The target is the ribosomal processing cysteine protease Prp from Alicyclobacillus: MIRFTVCQSGDNILEFTVTGHSGYGEAGTDIVCAGVSALVYNAVNSCEALLGIELDASDTKDRLYCQVPRAYRSDANVQLLLHSLQFGIEQMAESYPKHVKVKYRQEME

The starting design is an 83-residue minibinder: DELIEEARRLLREVKEAARRGDDERFMYLASAFLSILLRMLKRFRDDPEVLEVAREQFEELWELLKGYMRRARRRRARERERQ

A model of the two together, with the target as the first chain:
């Protein structure tokens, strides 16, 4: 099971985490893992290449973590790209409900 | 199939934009390619041969996006050294 966890404040995505393994195929070569990874890298790279905004991202064997720098948390273009990512992950979860789960958390600052 | 041929065409264009160093075109084409791949998953969810093609193309896209990030970081490092 891959878990995509989104932490929001109102409608603004502040950070997200990808954890786990899909269980659909062999680790590192299955379509679910490849698709989720491509979606995440596309969104992070798009912020940098198209908006000039570098997200704080760390990628380890078992976890991908990304947060939006405080200065850009309400930037409309960053949020559009992150909501587009969320939509793509939700489509993956719809196609592979046993292998992808999306969780939403609301931050109470 | 028309969707599958479009995916192959977009992958070739993504690779060409990467080779030319055209970062904005690369990201626009990568995003279009990703959209096509998601449509392939949905349209062909019961076709294991098409799903295997989609898997391979997702992996290629993922590697291209990682390669882009590495190149961007090297460019920033070189700029810091010259300053």
């Amino acid at each position: 099971m891959i878990r995509f966890t989104v932490c929001q404040s109102g409608d603004n995505i502040l950070e997200f985490t990808v954890t786990g393994h899909s269980g659909y195929g062999e680790a590192g070569t299955d379509i679910v893992c490849a698709g989720v990874s491509a979606l995440v890298y596309n969104a992070v790279n798009s912020c940098e290449a198209l908006l000039g905004i570098e997200l704080d991202a760390s990628d380890t064997k078992d976890r991908l973590y990304c947060q939006v720098p405080r200065a850009y948390r309400s930037d409309a273009n960053v949020q559009l790209l992150l909501h587009s990512l969320q939509f793509g992950i939700e489509q993956m979860a719809e196609s592979y409900p046993k292998h992808v789960k999306v969780k939403y958390r609301q931050e109470m600052e | 199939d028309e969707l599958i041929e479009e995916a192959r065409r977009l992958l070739r264009e993504v690779k060409e934009a990467a080779r030319r160093g055209d970062d904005e075109r690369f990201m626009y084409l990568a995003s279009a390619f990703l959209s096509i791949l998601l449509r392939m998953l949905k349209r062909f969810r019961d076709d294991p041969e098409v799903l295997e093609v989609a898997r391979e193309q997702f992996e290629e896209l993922w590697e291209l996006l990682k390669g882009y990030m590495r190149r961007a970081r090297r460019r920033r490092a070189r700029e810091r050294e010259r300053q």

The site is largely helical, with nonpolar target residues such as I31, A38, L39 and M92 alongside Y41, N42, N45 and the acidic E48. The binder meets it with helices 2 and 3. Nothing here was made or tested; all structures and binding effects are predictions. Each variant mutates the template, the best binder so far, and is compared with it.

## M27E

Problem: Binder M27, in helix 2, lies against target N42, N45 and S46. What does M27E do?

Solution: It is predicted to be severely damaging, leaving no reliable bound structure. A charge may be costly to bury against these neutral residues.

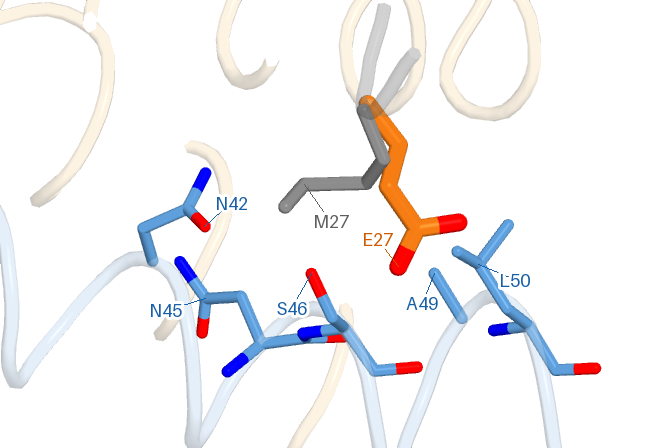
M27E overlaid on the template's pose near target N42, N45 and S46, with the old side chain gray, the new one orange and target residues blue. Each close-up shows one of several predicted models, with close polar atoms joined by dashes; a bond that most other predictions lack is treated as absent in the text.

## E24F

Problem: E24, in helix 2, has no consistent contact with the target. How does E24F fare?

Solution: It is predicted to be tolerated, and the template stands. The ring reaches target L50, while target A38 trades binder L61 for L34, with no evident net gain.

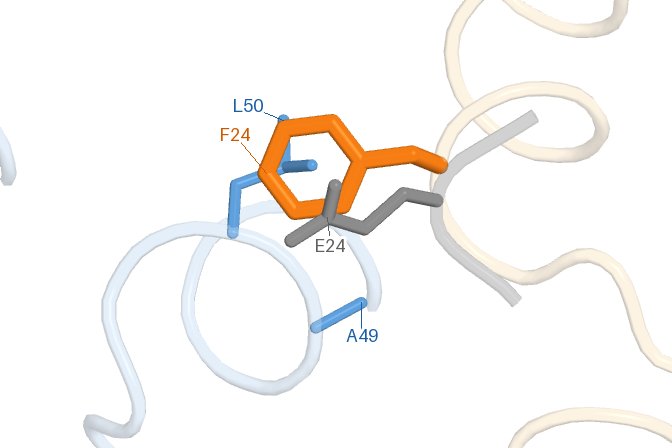
E24F beside target A49 and L50.

## A30R

Problem: A30, in helix 2, only grazes target N42. What follows from A30R?

Solution: Much weaker binding is predicted, and the complex cannot be placed with confidence. There is probably too little room for a long, charged side chain.

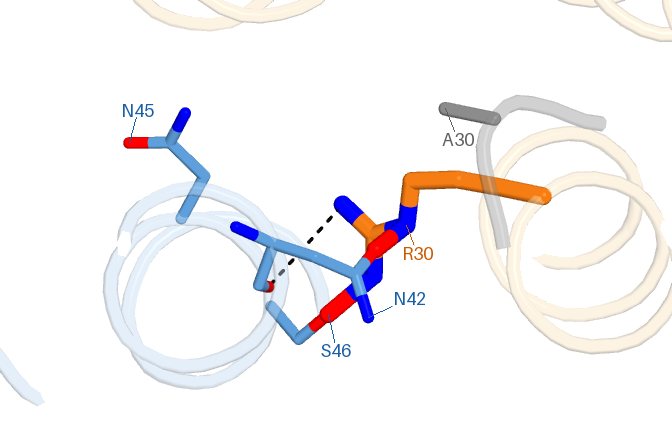
A30R near target N42, N45 and S46.

## L65S

Problem: L65, in helix 3, contacts target A38, Y41 and N42, with a backbone hydrogen bond to target N45. What does L65S bring?

Solution: This variant is predicted to bind more tightly and becomes the template. Serine keeps the Y41 contact and the hydrogen bond, and binder M69 replaces Y68 against target N45. A smaller residue may let the helix settle more comfortably.

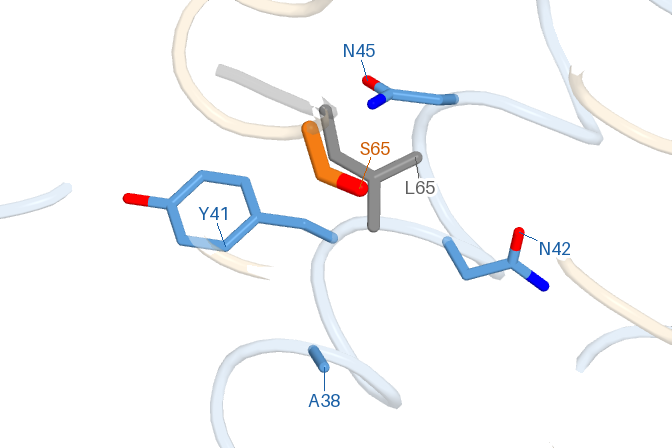
L65S with target A38, Y41, N42 and N45.

## E59Q

Problem: E59, in helix 3, brushes target A34. What is the effect of E59Q?

Solution: The mutation is predicted to be highly damaging, with no dependable binding arrangement. So faint a contact does not explain this, though the lost charge may matter.

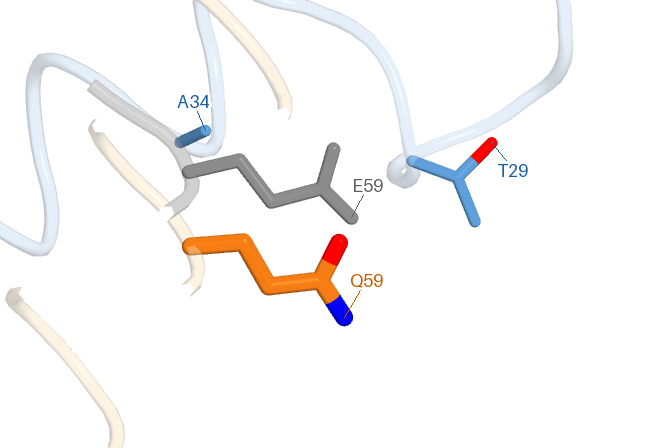
E59Q near target T29 and A34.

## E59Y

Problem: What if the same glutamate, at the fringe of target A34, undergoes E59Y?

Solution: The variant is predicted to bind far more weakly. Tyrosine also just skims A34, and binder M27 loses a contact with target A49. Both replacements remove a negative charge, which perhaps supports the binder's own helices.

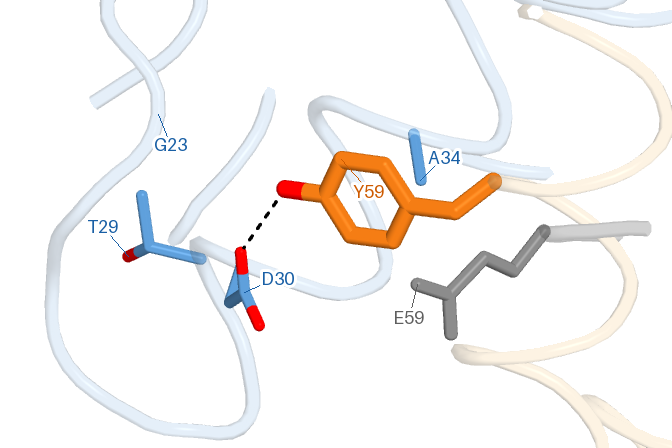
E59Y with target G23, T29, D30 and A34.

## R76Q

Problem: R76, in helix 3, forms salt bridges with target E48 and E54 in the starting design but has no stable partner in the template. What does R76Q do?

Solution: It is predicted to be very damaging, and no convincing complex emerges. Positive charge near this acidic patch may help even without a fixed pairing.

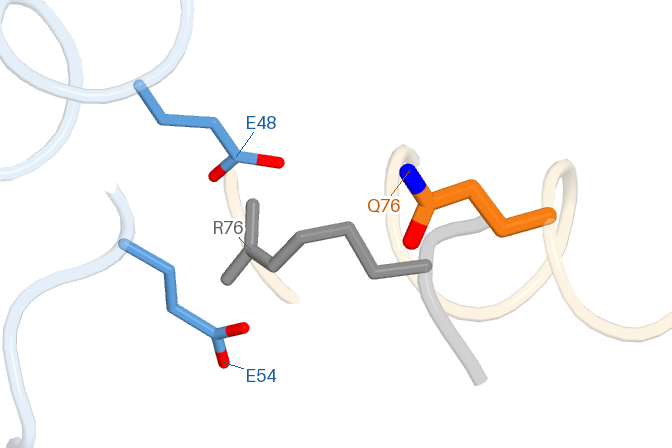
R76Q overlaid on the template's pose near target E48 and E54.

## F58Q

Problem: F58, in helix 3, covers target I31, A34 and G35. How does F58Q compare?

Solution: Predicted binding is far weaker, with the binder's position left uncertain. Alanine and glycine offer a shallow nonpolar surface that likely suits a flat ring better than a polar amide.

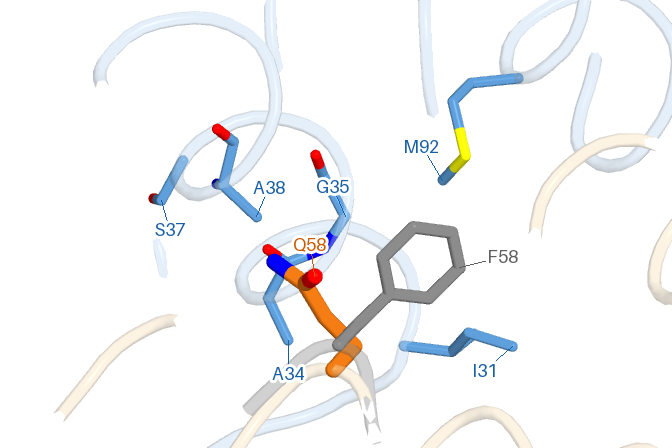
F58Q overlaid on the template's pose at target I31, A34 and G35.

## E24Y

Problem: In the current template, binder E24 touches target L50. What comes of E24Y?

Solution: Severe damage is predicted, although tyrosine still touches L50. The contacts do not explain why it differs from the tolerated phenylalanine; the added hydroxyl or the changed template could be responsible.

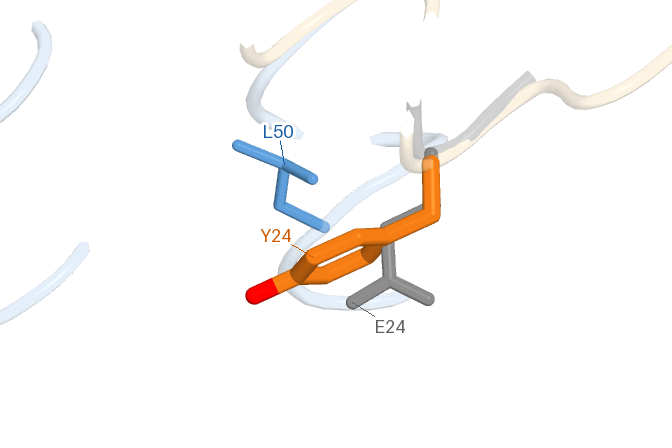
E24Y beside target L50.

## M27A

Problem: Binder M27 now rests against target N45, S46, A49 and L50. What does M27A change?

Solution: It is predicted to be advantageous, and the new template carries L65S+M27A. Alanine keeps only the L50 contact and binder S65 loses its hydrogen bond, but binder F26 reaches target N45 and binder M69 reaches target V44. A small neutral residue seems to ease the fit without the charge that glutamate brings.

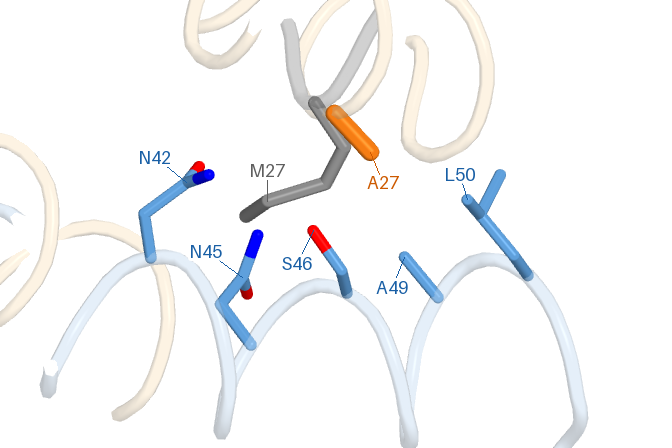
M27A with target N45, S46, A49 and L50.

## M69A

Problem: M69, in helix 3, spans target Y41, V44 and N45. What happens with M69A?

Solution: The variant is predicted to bind more weakly. Alanine hardly reaches target N45 and E48, and binder F26 leaves N45. Binder S65 and Y68 pick up target Y41 and N45, respectively, but apparently cannot replace methionine's long nonpolar chain.

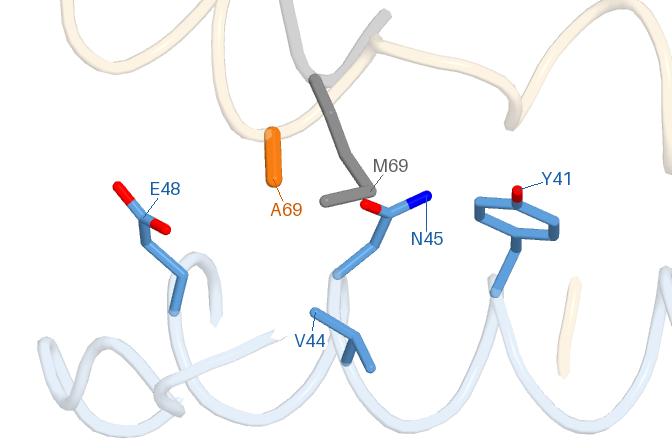
M69A with target Y41, V44, N45 and E48.

## L41M

Problem: L41, in helix 2, sits among target I31, M92 and Y96. How does L41M perform?

Solution: It is predicted to be damaging. Methionine keeps all three partners, but binder F26 parts from target N45 and binder R73 loses its salt bridge to target E54. Leucine's branched shape may seat the binder more precisely.

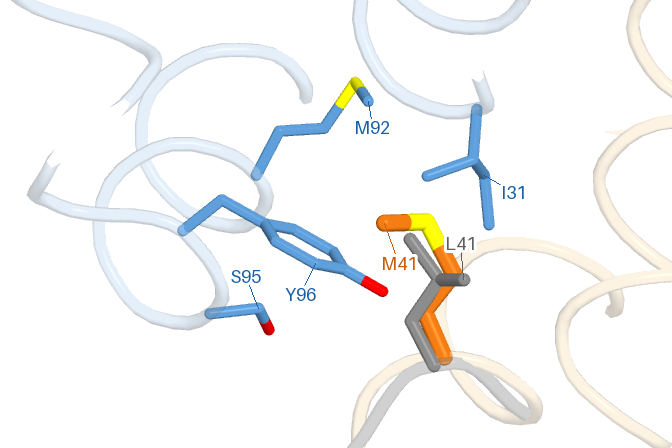
L41M among target I31, M92 and Y96.

## L34I

Problem: L34, in helix 2, meets target A38, L39 and N42. What results from L34I?

Solution: Weaker binding is predicted. Isoleucine keeps L39 and N42 but cedes A38 to binder L61, and the salt bridge from binder R73 to target E54 disappears. Branching nearer the backbone probably fits this spot less well.

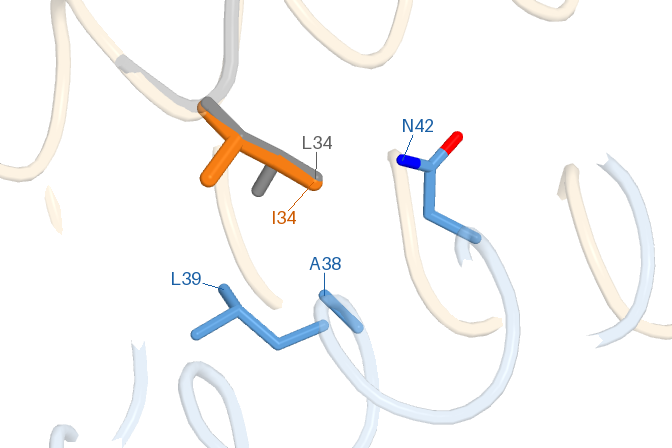
L34I with target A38, L39 and N42.

## W62A

Problem: W62, in helix 3, stretches across target A34, S37, A38 and Y41. What does W62A do?

Solution: It is predicted to be tolerated, and the template is unchanged. Alanine retains S37 and A38. Binder L61 gains target A38, while binder S65 gains target Y41 and its backbone hydrogen bond to target N45. These gains may offset the missing ring and the lost contacts of binder M69 with target N45 and binder R73 with target E54.

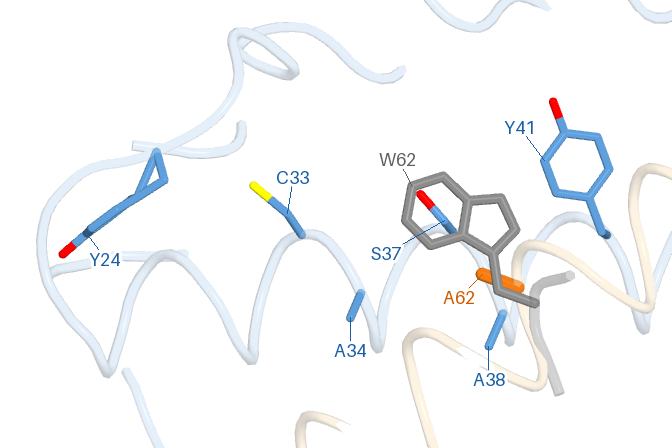
W62A with target A34, S37, A38 and Y41.

## A54G

Problem: A54, in helix 3, makes only glancing contact with target I31. How does A54G turn out?

Solution: Binding is predicted to be much weaker. The glancing contact persists, but binder F26 and R73 lose their links to target N45 and E54, respectively. Glycine's flexibility may loosen the helix.

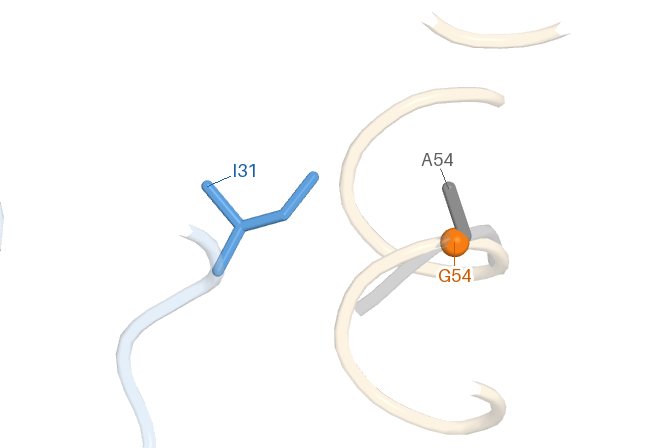
A54G beside target I31.

## E24I

Problem: Binder E24 still lies next to target L50. What is the effect of E24I?

Solution: It is predicted to be damaging. Isoleucine touches L50 and binder S65 regains its hydrogen bond, but binder F26, M69 and R73 lose target N45, V44 and E54, respectively. As with both aromatic replacements, reaching L50 with a more hydrophobic residue appears to bring no advantage.

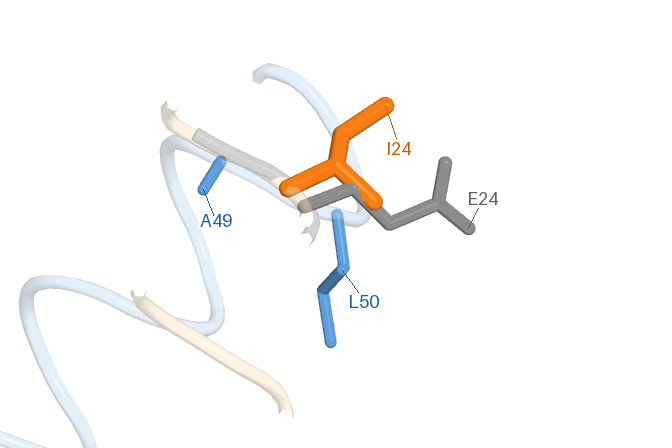
E24I beside target A49 and L50.

## What the target wants

The best design carries M27A+L65S and is predicted to bind far more tightly than the starting design, with a confidently modelled interface: DELIEEARRLLREVKEAARRGDDERFAYLASAFLSILLRMLKRFRDDPEVLEVAREQFEELWELSKGYMRRARRRRARERERQ

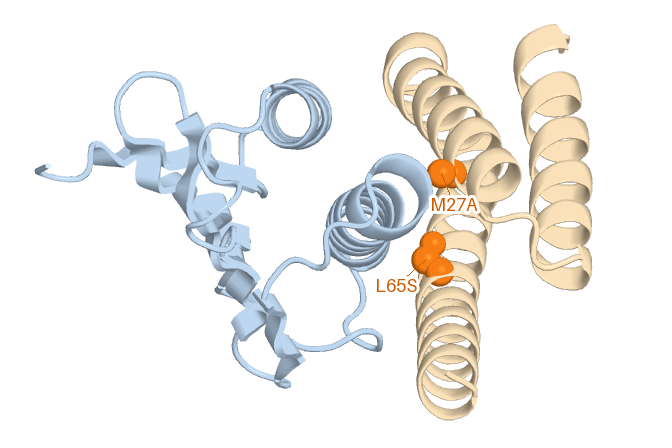
The final complex, with the target pale blue, the binder pale orange and the side chains that differ from the start as orange spheres.

The predictions favor a nonpolar core: binder L34 and L38 against target L39, binder L41 among target I31, M92 and Y96, binder F58 over target A34 and G35, and binder M69 along target Y41, V44 and N45. Shape matters, since leucine outperforms similar residues at binder positions 34 and 41, yet the ring of W62 appears dispensable.

Small side chains are favored at binder positions 27, 30 and 65. Around the core, binder R73 and R76 meet the target's acidic E48 and E54 patch, binder K42 pairs with target Q91 and E94, and binder S31 hydrogen-bonds to target N42; of these, only R76 is probed by mutation.

On the binder, the predictions argue against glutamate at 27, arginine at 30, glycine at 54, glutamine at 58 or 76, alanine at 69, and tyrosine or isoleucine at 24. They also favor keeping E59, despite its minimal contact with the target.